Q: The target is a STAS domain-containing protein from Rhodobacterales.

Target sequence: MTEPLVLQPKLDLPAAAPLAEALRGRLDGDVVLDGSQVTQIGALCLQVLLSAATSLRSKGHAMSLTNLSDKVVEQLAQMGFSPETLAEGRG

Starting antibody Fv: VH: EVQLVQSGAEVKKPGESLKISCKGSGYSFAFSAVGWVRQMPGKGLEWMGDIFPLLEYITYSEKFKVQVTISADKSISTAYLQWSSLKASDTAMYYCARFFKGETFSVYYGLDYWGQGTLVTVSS VL: DIVMTQTPLSLSVTPGQPASISCRSSQSLLDSDGDNRLHWYLQKPGQSPQLLIYKASNRYSGVPDRFSGSGSGTDFTLKISRVEAEDVGVYYCSQDLNGIITFGQGTKVEIK

A: All structures and binding effects here come from computed models of the complex, not from measurements.

Q: Numbering each chain sequentially, what does VH Y108S do?

A: Predicted binding is reduced, so the start remains the current lead. In CDR-H3, Tyr108 rests against target Thr54 and Ser58 and hydrogen-bonds to Ser55. Serine probably cannot span that patch, and the mutant has no reliably modelled placement.

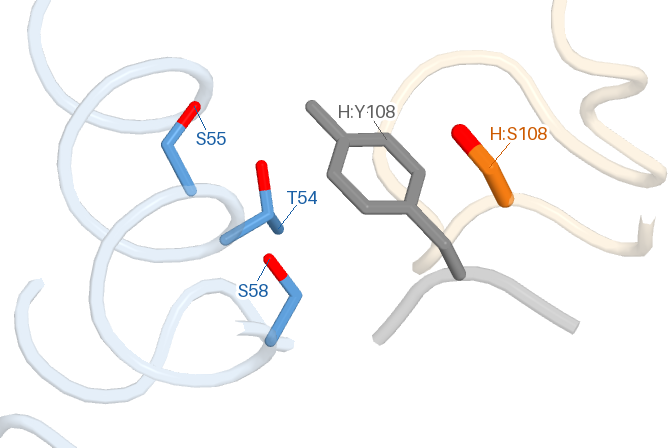
VH Y108S beside target Thr54, Ser55 and Ser58, with the old side chain gray, the new one orange and target residues blue. In every panel, a dashed line is a polar contact in that particular model; only those that persist from model to model count as bonds in the text.

Q: What about VH F52L?

A: It is a far better predicted binder and becomes the current lead. Either CDR-H2 side chain contacts target Ser51, but VH Phe31 trades target Ser51 for Val48, and VH Ser106 gains a hydrogen bond to target Arg57. The smaller leucine may let neighboring loops settle better.

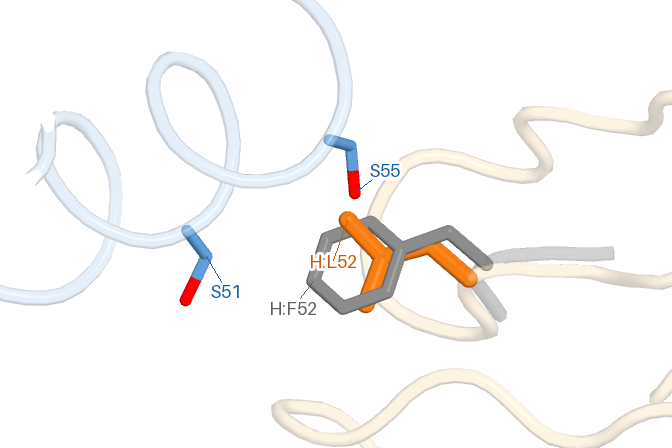
VH F52L with target Ser51 and Ser55.

Q: And VL R37Y?

A: It comes out far behind in the prediction, with no dependable binding position. Arg37 in CDR-L1 only grazes target Ser58, so its contacts don't explain so large a loss.

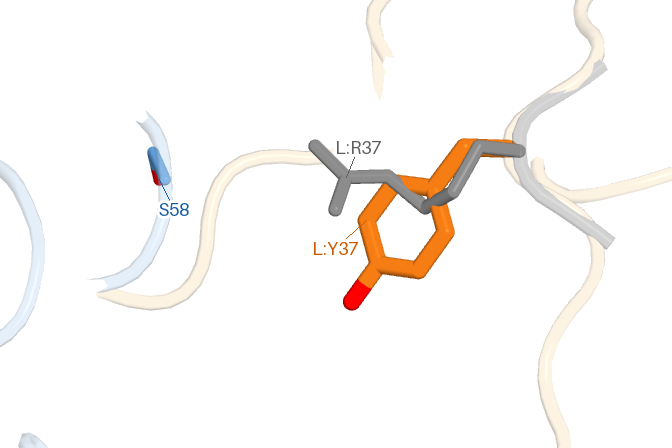
VL R37Y overlaid on the lead's pose near target Ser58.

Q: How does VH L55E fare?

A: The swap is predicted to be very harmful. Leu55 in CDR-H2 nestles among target Ala20, Leu23, Leu27 and Ala52. Burying a charge in that nonpolar patch is probably costly, and the mutant's placement is uncertain.

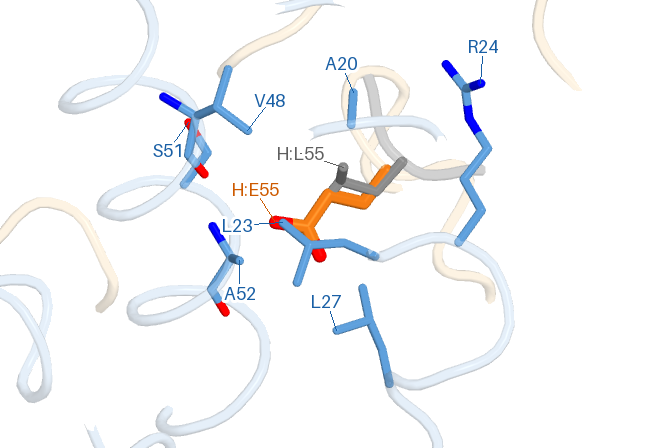
VH L55E overlaid on the lead's pose among target Ala20, Leu23, Leu27 and Ala52.

Q: What happens with VH L54N/Y57A?

A: Predicted binding drops sharply, and no convincing complex emerges. In CDR-H2, Leu54 touches target Val48, while Tyr57 lies against target Leu27, Ser55 and Lys59 and hydrogen-bonds to the Leu27 backbone. Both swaps remove nonpolar surface, so either could be responsible.

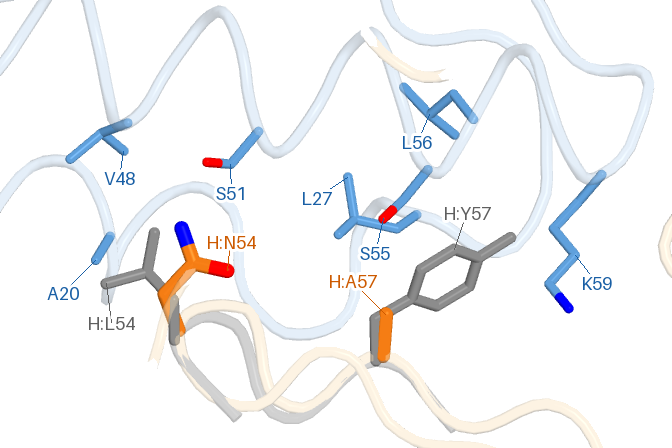
VH L54N/Y57A overlaid on the lead's pose near target Leu27, Val48, Ser55 and Lys59.

Q: And VH D50Q?

A: This is a much poorer predicted binder, with no settled position on the target. Asp50 in CDR-H2 forms a salt bridge with target Lys59. Neutral glutamine cannot pair charges that way, which likely explains the loss.

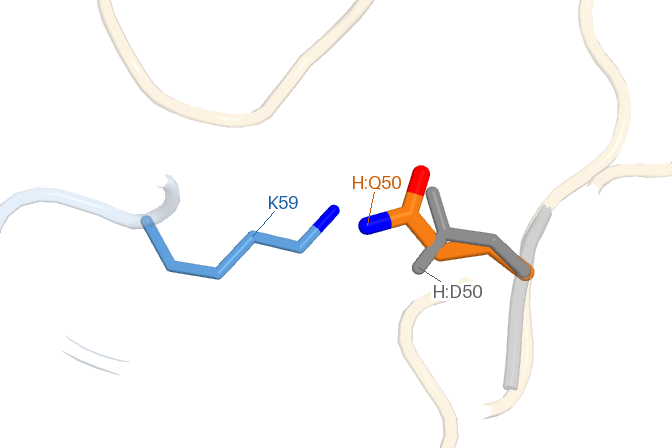
VH D50Q overlaid on the lead's pose beside target Lys59.

Q: What does VH V107G do?

A: It greatly reduces predicted binding. Val107 in CDR-H3 presses against target Arg57 and Ser58, whereas glycine merely brushes Thr54 and Ser58. VH Ser106 also loses its bond to target Arg57, so removing the side chain may loosen the loop too.

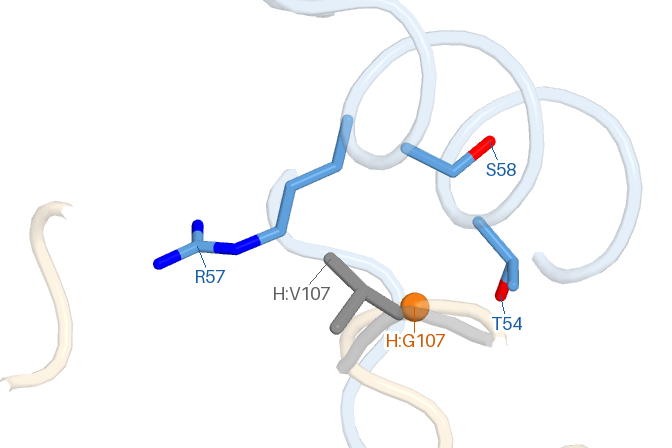
VH V107G with target Thr54, Arg57 and Ser58.

Q: How about VH Y57F/K101H?

A: The pair falls far behind in the prediction. VH Phe57 keeps the ring contacts but loses the hydrogen bond to the backbone of target Leu27. In CDR-H3, Lys101 skims target Thr54, while histidine makes no consistent contact. The missing hydroxyl is a plausible cause, but the swaps aren't separated.

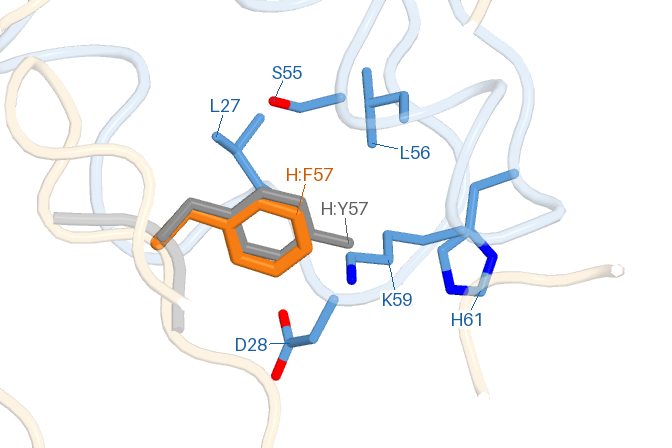
VH Y57F with target Leu27, Ser55 and Lys59.

Q: And VH L54F/F105P?

A: Predicted binding is improved, and both swaps join F52L in the current lead. VH Phe54 reaches target Ala16 and Ala20 as well as Val48, a nonpolar surface that should suit a ring. In CDR-H3, proline gives up Phe105's backbone hydrogen bond with target Arg90 and only grazes Arg57. An unfavorable approach of VH Lys74 to target Arg24 also disappears. This mutant alone cannot assign the credit.

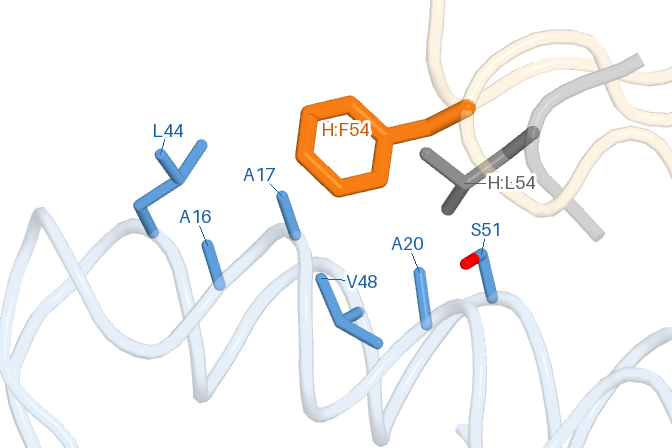
VH L54F with target Ala16, Ala20 and Val48.

Q: What about VH P105D?

A: It comes out ahead in the prediction and becomes the current lead. VH Asp105 makes only glancing contact with target Gly89, Arg90 and Gly91. Nearby, though, VH Lys101 gains hydrogen bonds to target Thr54 and Gly91, and the VH Thr104 backbone gains one to target Arg90, while some contacts with target Ser58 go. Aspartate may free the loop to meet the target's tail, and its charge may suit the arginines there.

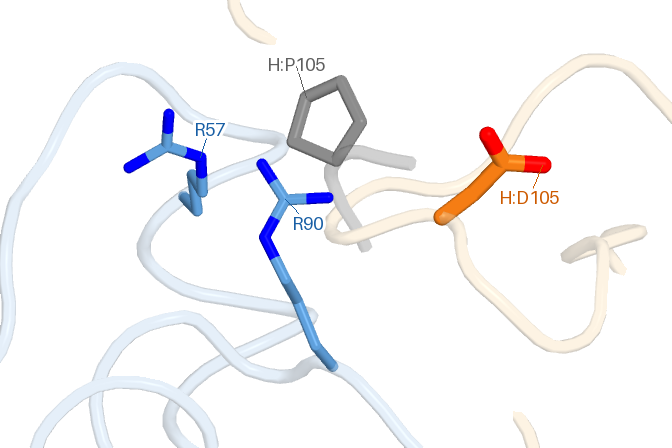
VH P105D with target Arg57 and Arg90.

Q: How does VH D105P/V107G compare?

A: It is a far poorer predicted binder. VH Pro105 has no stable contact, and VH Gly107 leaves target Arg57 and Ser58 for a faint touch on Pro14, suggesting a shifted binding position. That fits the earlier single-swap comparisons at both sites.

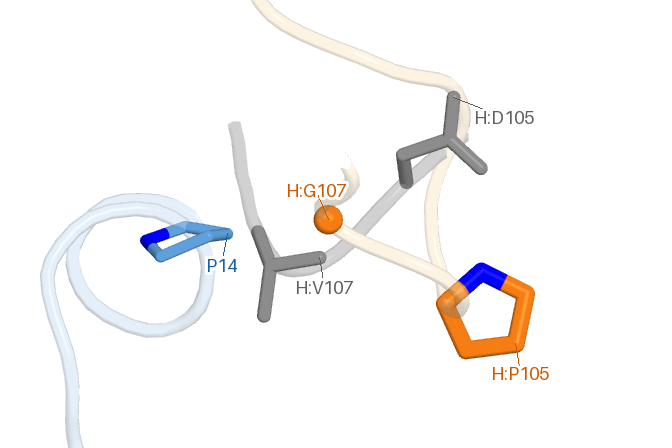
VH D105P/V107G near target Pro14, with the lead overlaid on the mutant's pose.

Q: And VH F31Q/Y108Q?

A: Together they are predicted to be very harmful, leaving the placement unresolved. Phe31 in CDR-H1 covers target Leu44, Gln47, Val48 and Ser51, and VH Tyr108 leans on target Thr54. Flexible, polar glutamine probably replaces such rings poorly, though each swap's share is unknown.

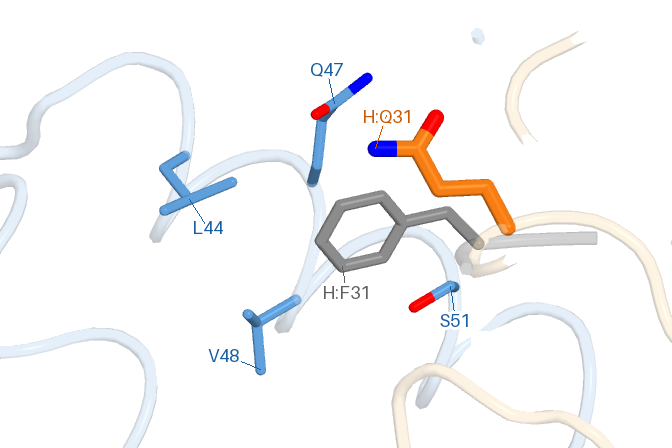
VH F31Q overlaid on the lead's pose near target Leu44, Gln47, Val48 and Ser51.

Q: What does VH Y57K/S106G do?

A: Predicted binding is much reduced. VH Lys57 gains a salt bridge to target Asp28 but loses tyrosine's hydrogen bond and its contacts with target Ser55 and Lys59. VH Gly106 gives up serine's hold on target Arg57 and Arg90. The new charge pair apparently cannot cover the combined losses.

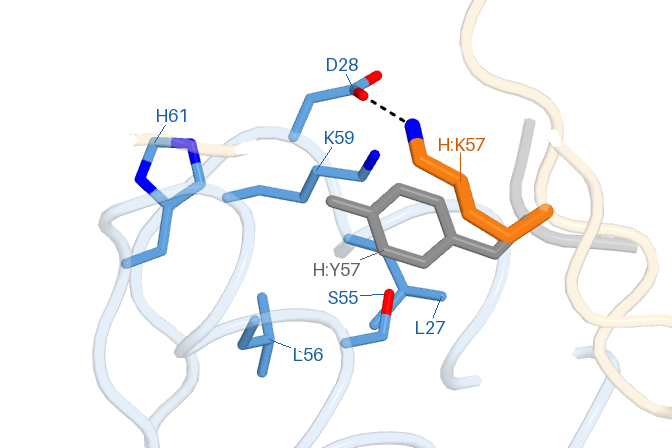
VH Y57K with target Leu27, Asp28, Ser55 and Lys59.

Q: How about VH Y57I/T59E?

A: In the prediction, it trails by a wide margin. VH Ile57 retains only the packing against target Leu27. VH Glu59 replaces threonine's hydrogen bond to target Lys59 with a salt bridge, but VH Asp50 loses its own, so the two acids may compete for one lysine.

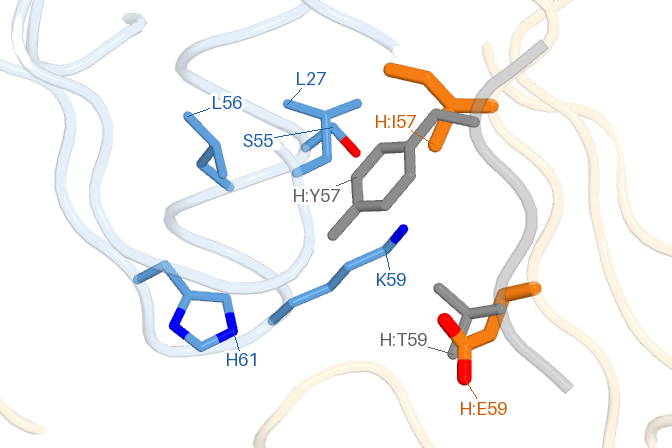
VH Y57I/T59E with target Leu27, Ser55 and Lys59.

Q: And VH F54L?

A: This is a poorer predicted binder, so phenylalanine stays. Leucine still meets target Ala20 and Val48 but misses Ala16 and Ala17. VH Glu56 also loses its salt bridge to target Arg24, and VH Lys74 again approaches that arginine. The single swap suggests that the ring contributed to the gain from L54F/F105P.

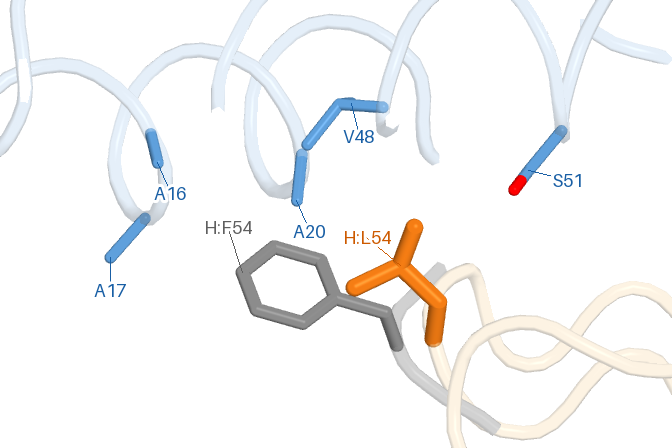
VH F54L with target Ala16, Ala17, Ala20 and Val48.

Q: Which design ranks highest overall?

A: The one carrying VH F52L/L54F/F105D, a far better predicted binder than the start, with a confidently modelled interface.

Its sequence: VH: EVQLVQSGAEVKKPGESLKISCKGSGYSFAFSAVGWVRQMPGKGLEWMGDILPFLEYITYSEKFKVQVTISADKSISTAYLQWSSLKASDTAMYYCARFFKGETDSVYYGLDYWGQGTLVTVSS VL: DIVMTQTPLSLSVTPGQPASISCRSSQSLLDSDGDNRLHWYLQKPGQSPQLLIYKASNRYSGVPDRFSGSGSGTDFTLKISRVEAEDVGVYYCSQDLNGIITFGQGTKVEIK

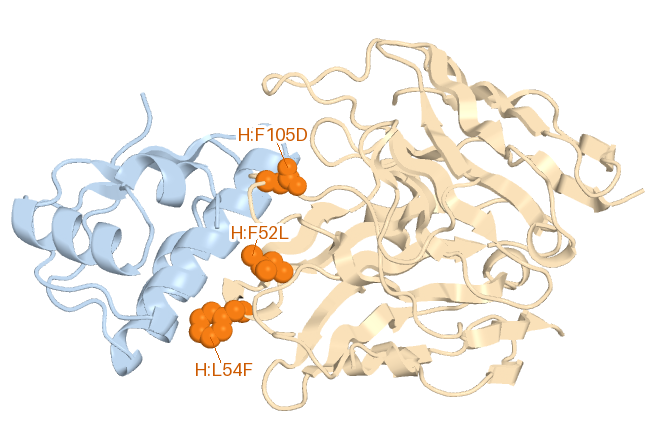
The whole final complex, target pale blue and binder pale orange, with the VH F52L/L54F/F105D side chains as orange spheres.

Q: What does this target want from a binder?

A: The predictions favor nonpolar side chains sized to its helices: phenylalanine at VH 31 and 54, and leucine at VH 52 and 55. They also favor VH Tyr57, which offers both a ring and a hydroxyl, although it is only ever changed alongside another residue.

Acidic residues meet the target's positive charges in the model: VH Asp50 pairs with target Lys59, VH Glu56 with target Arg24, and VL Asp33 with target Arg57 and Arg90. In CDR-H3, Val107 and Tyr108 supply packing, and aspartate is preferred to proline at 105.

The predictions argue against burying a charge at VH 55, neutralizing VH Asp50, shrinking VH Val107 or Tyr108, replacing VL Arg37 with tyrosine, or trading established contacts for a new salt bridge.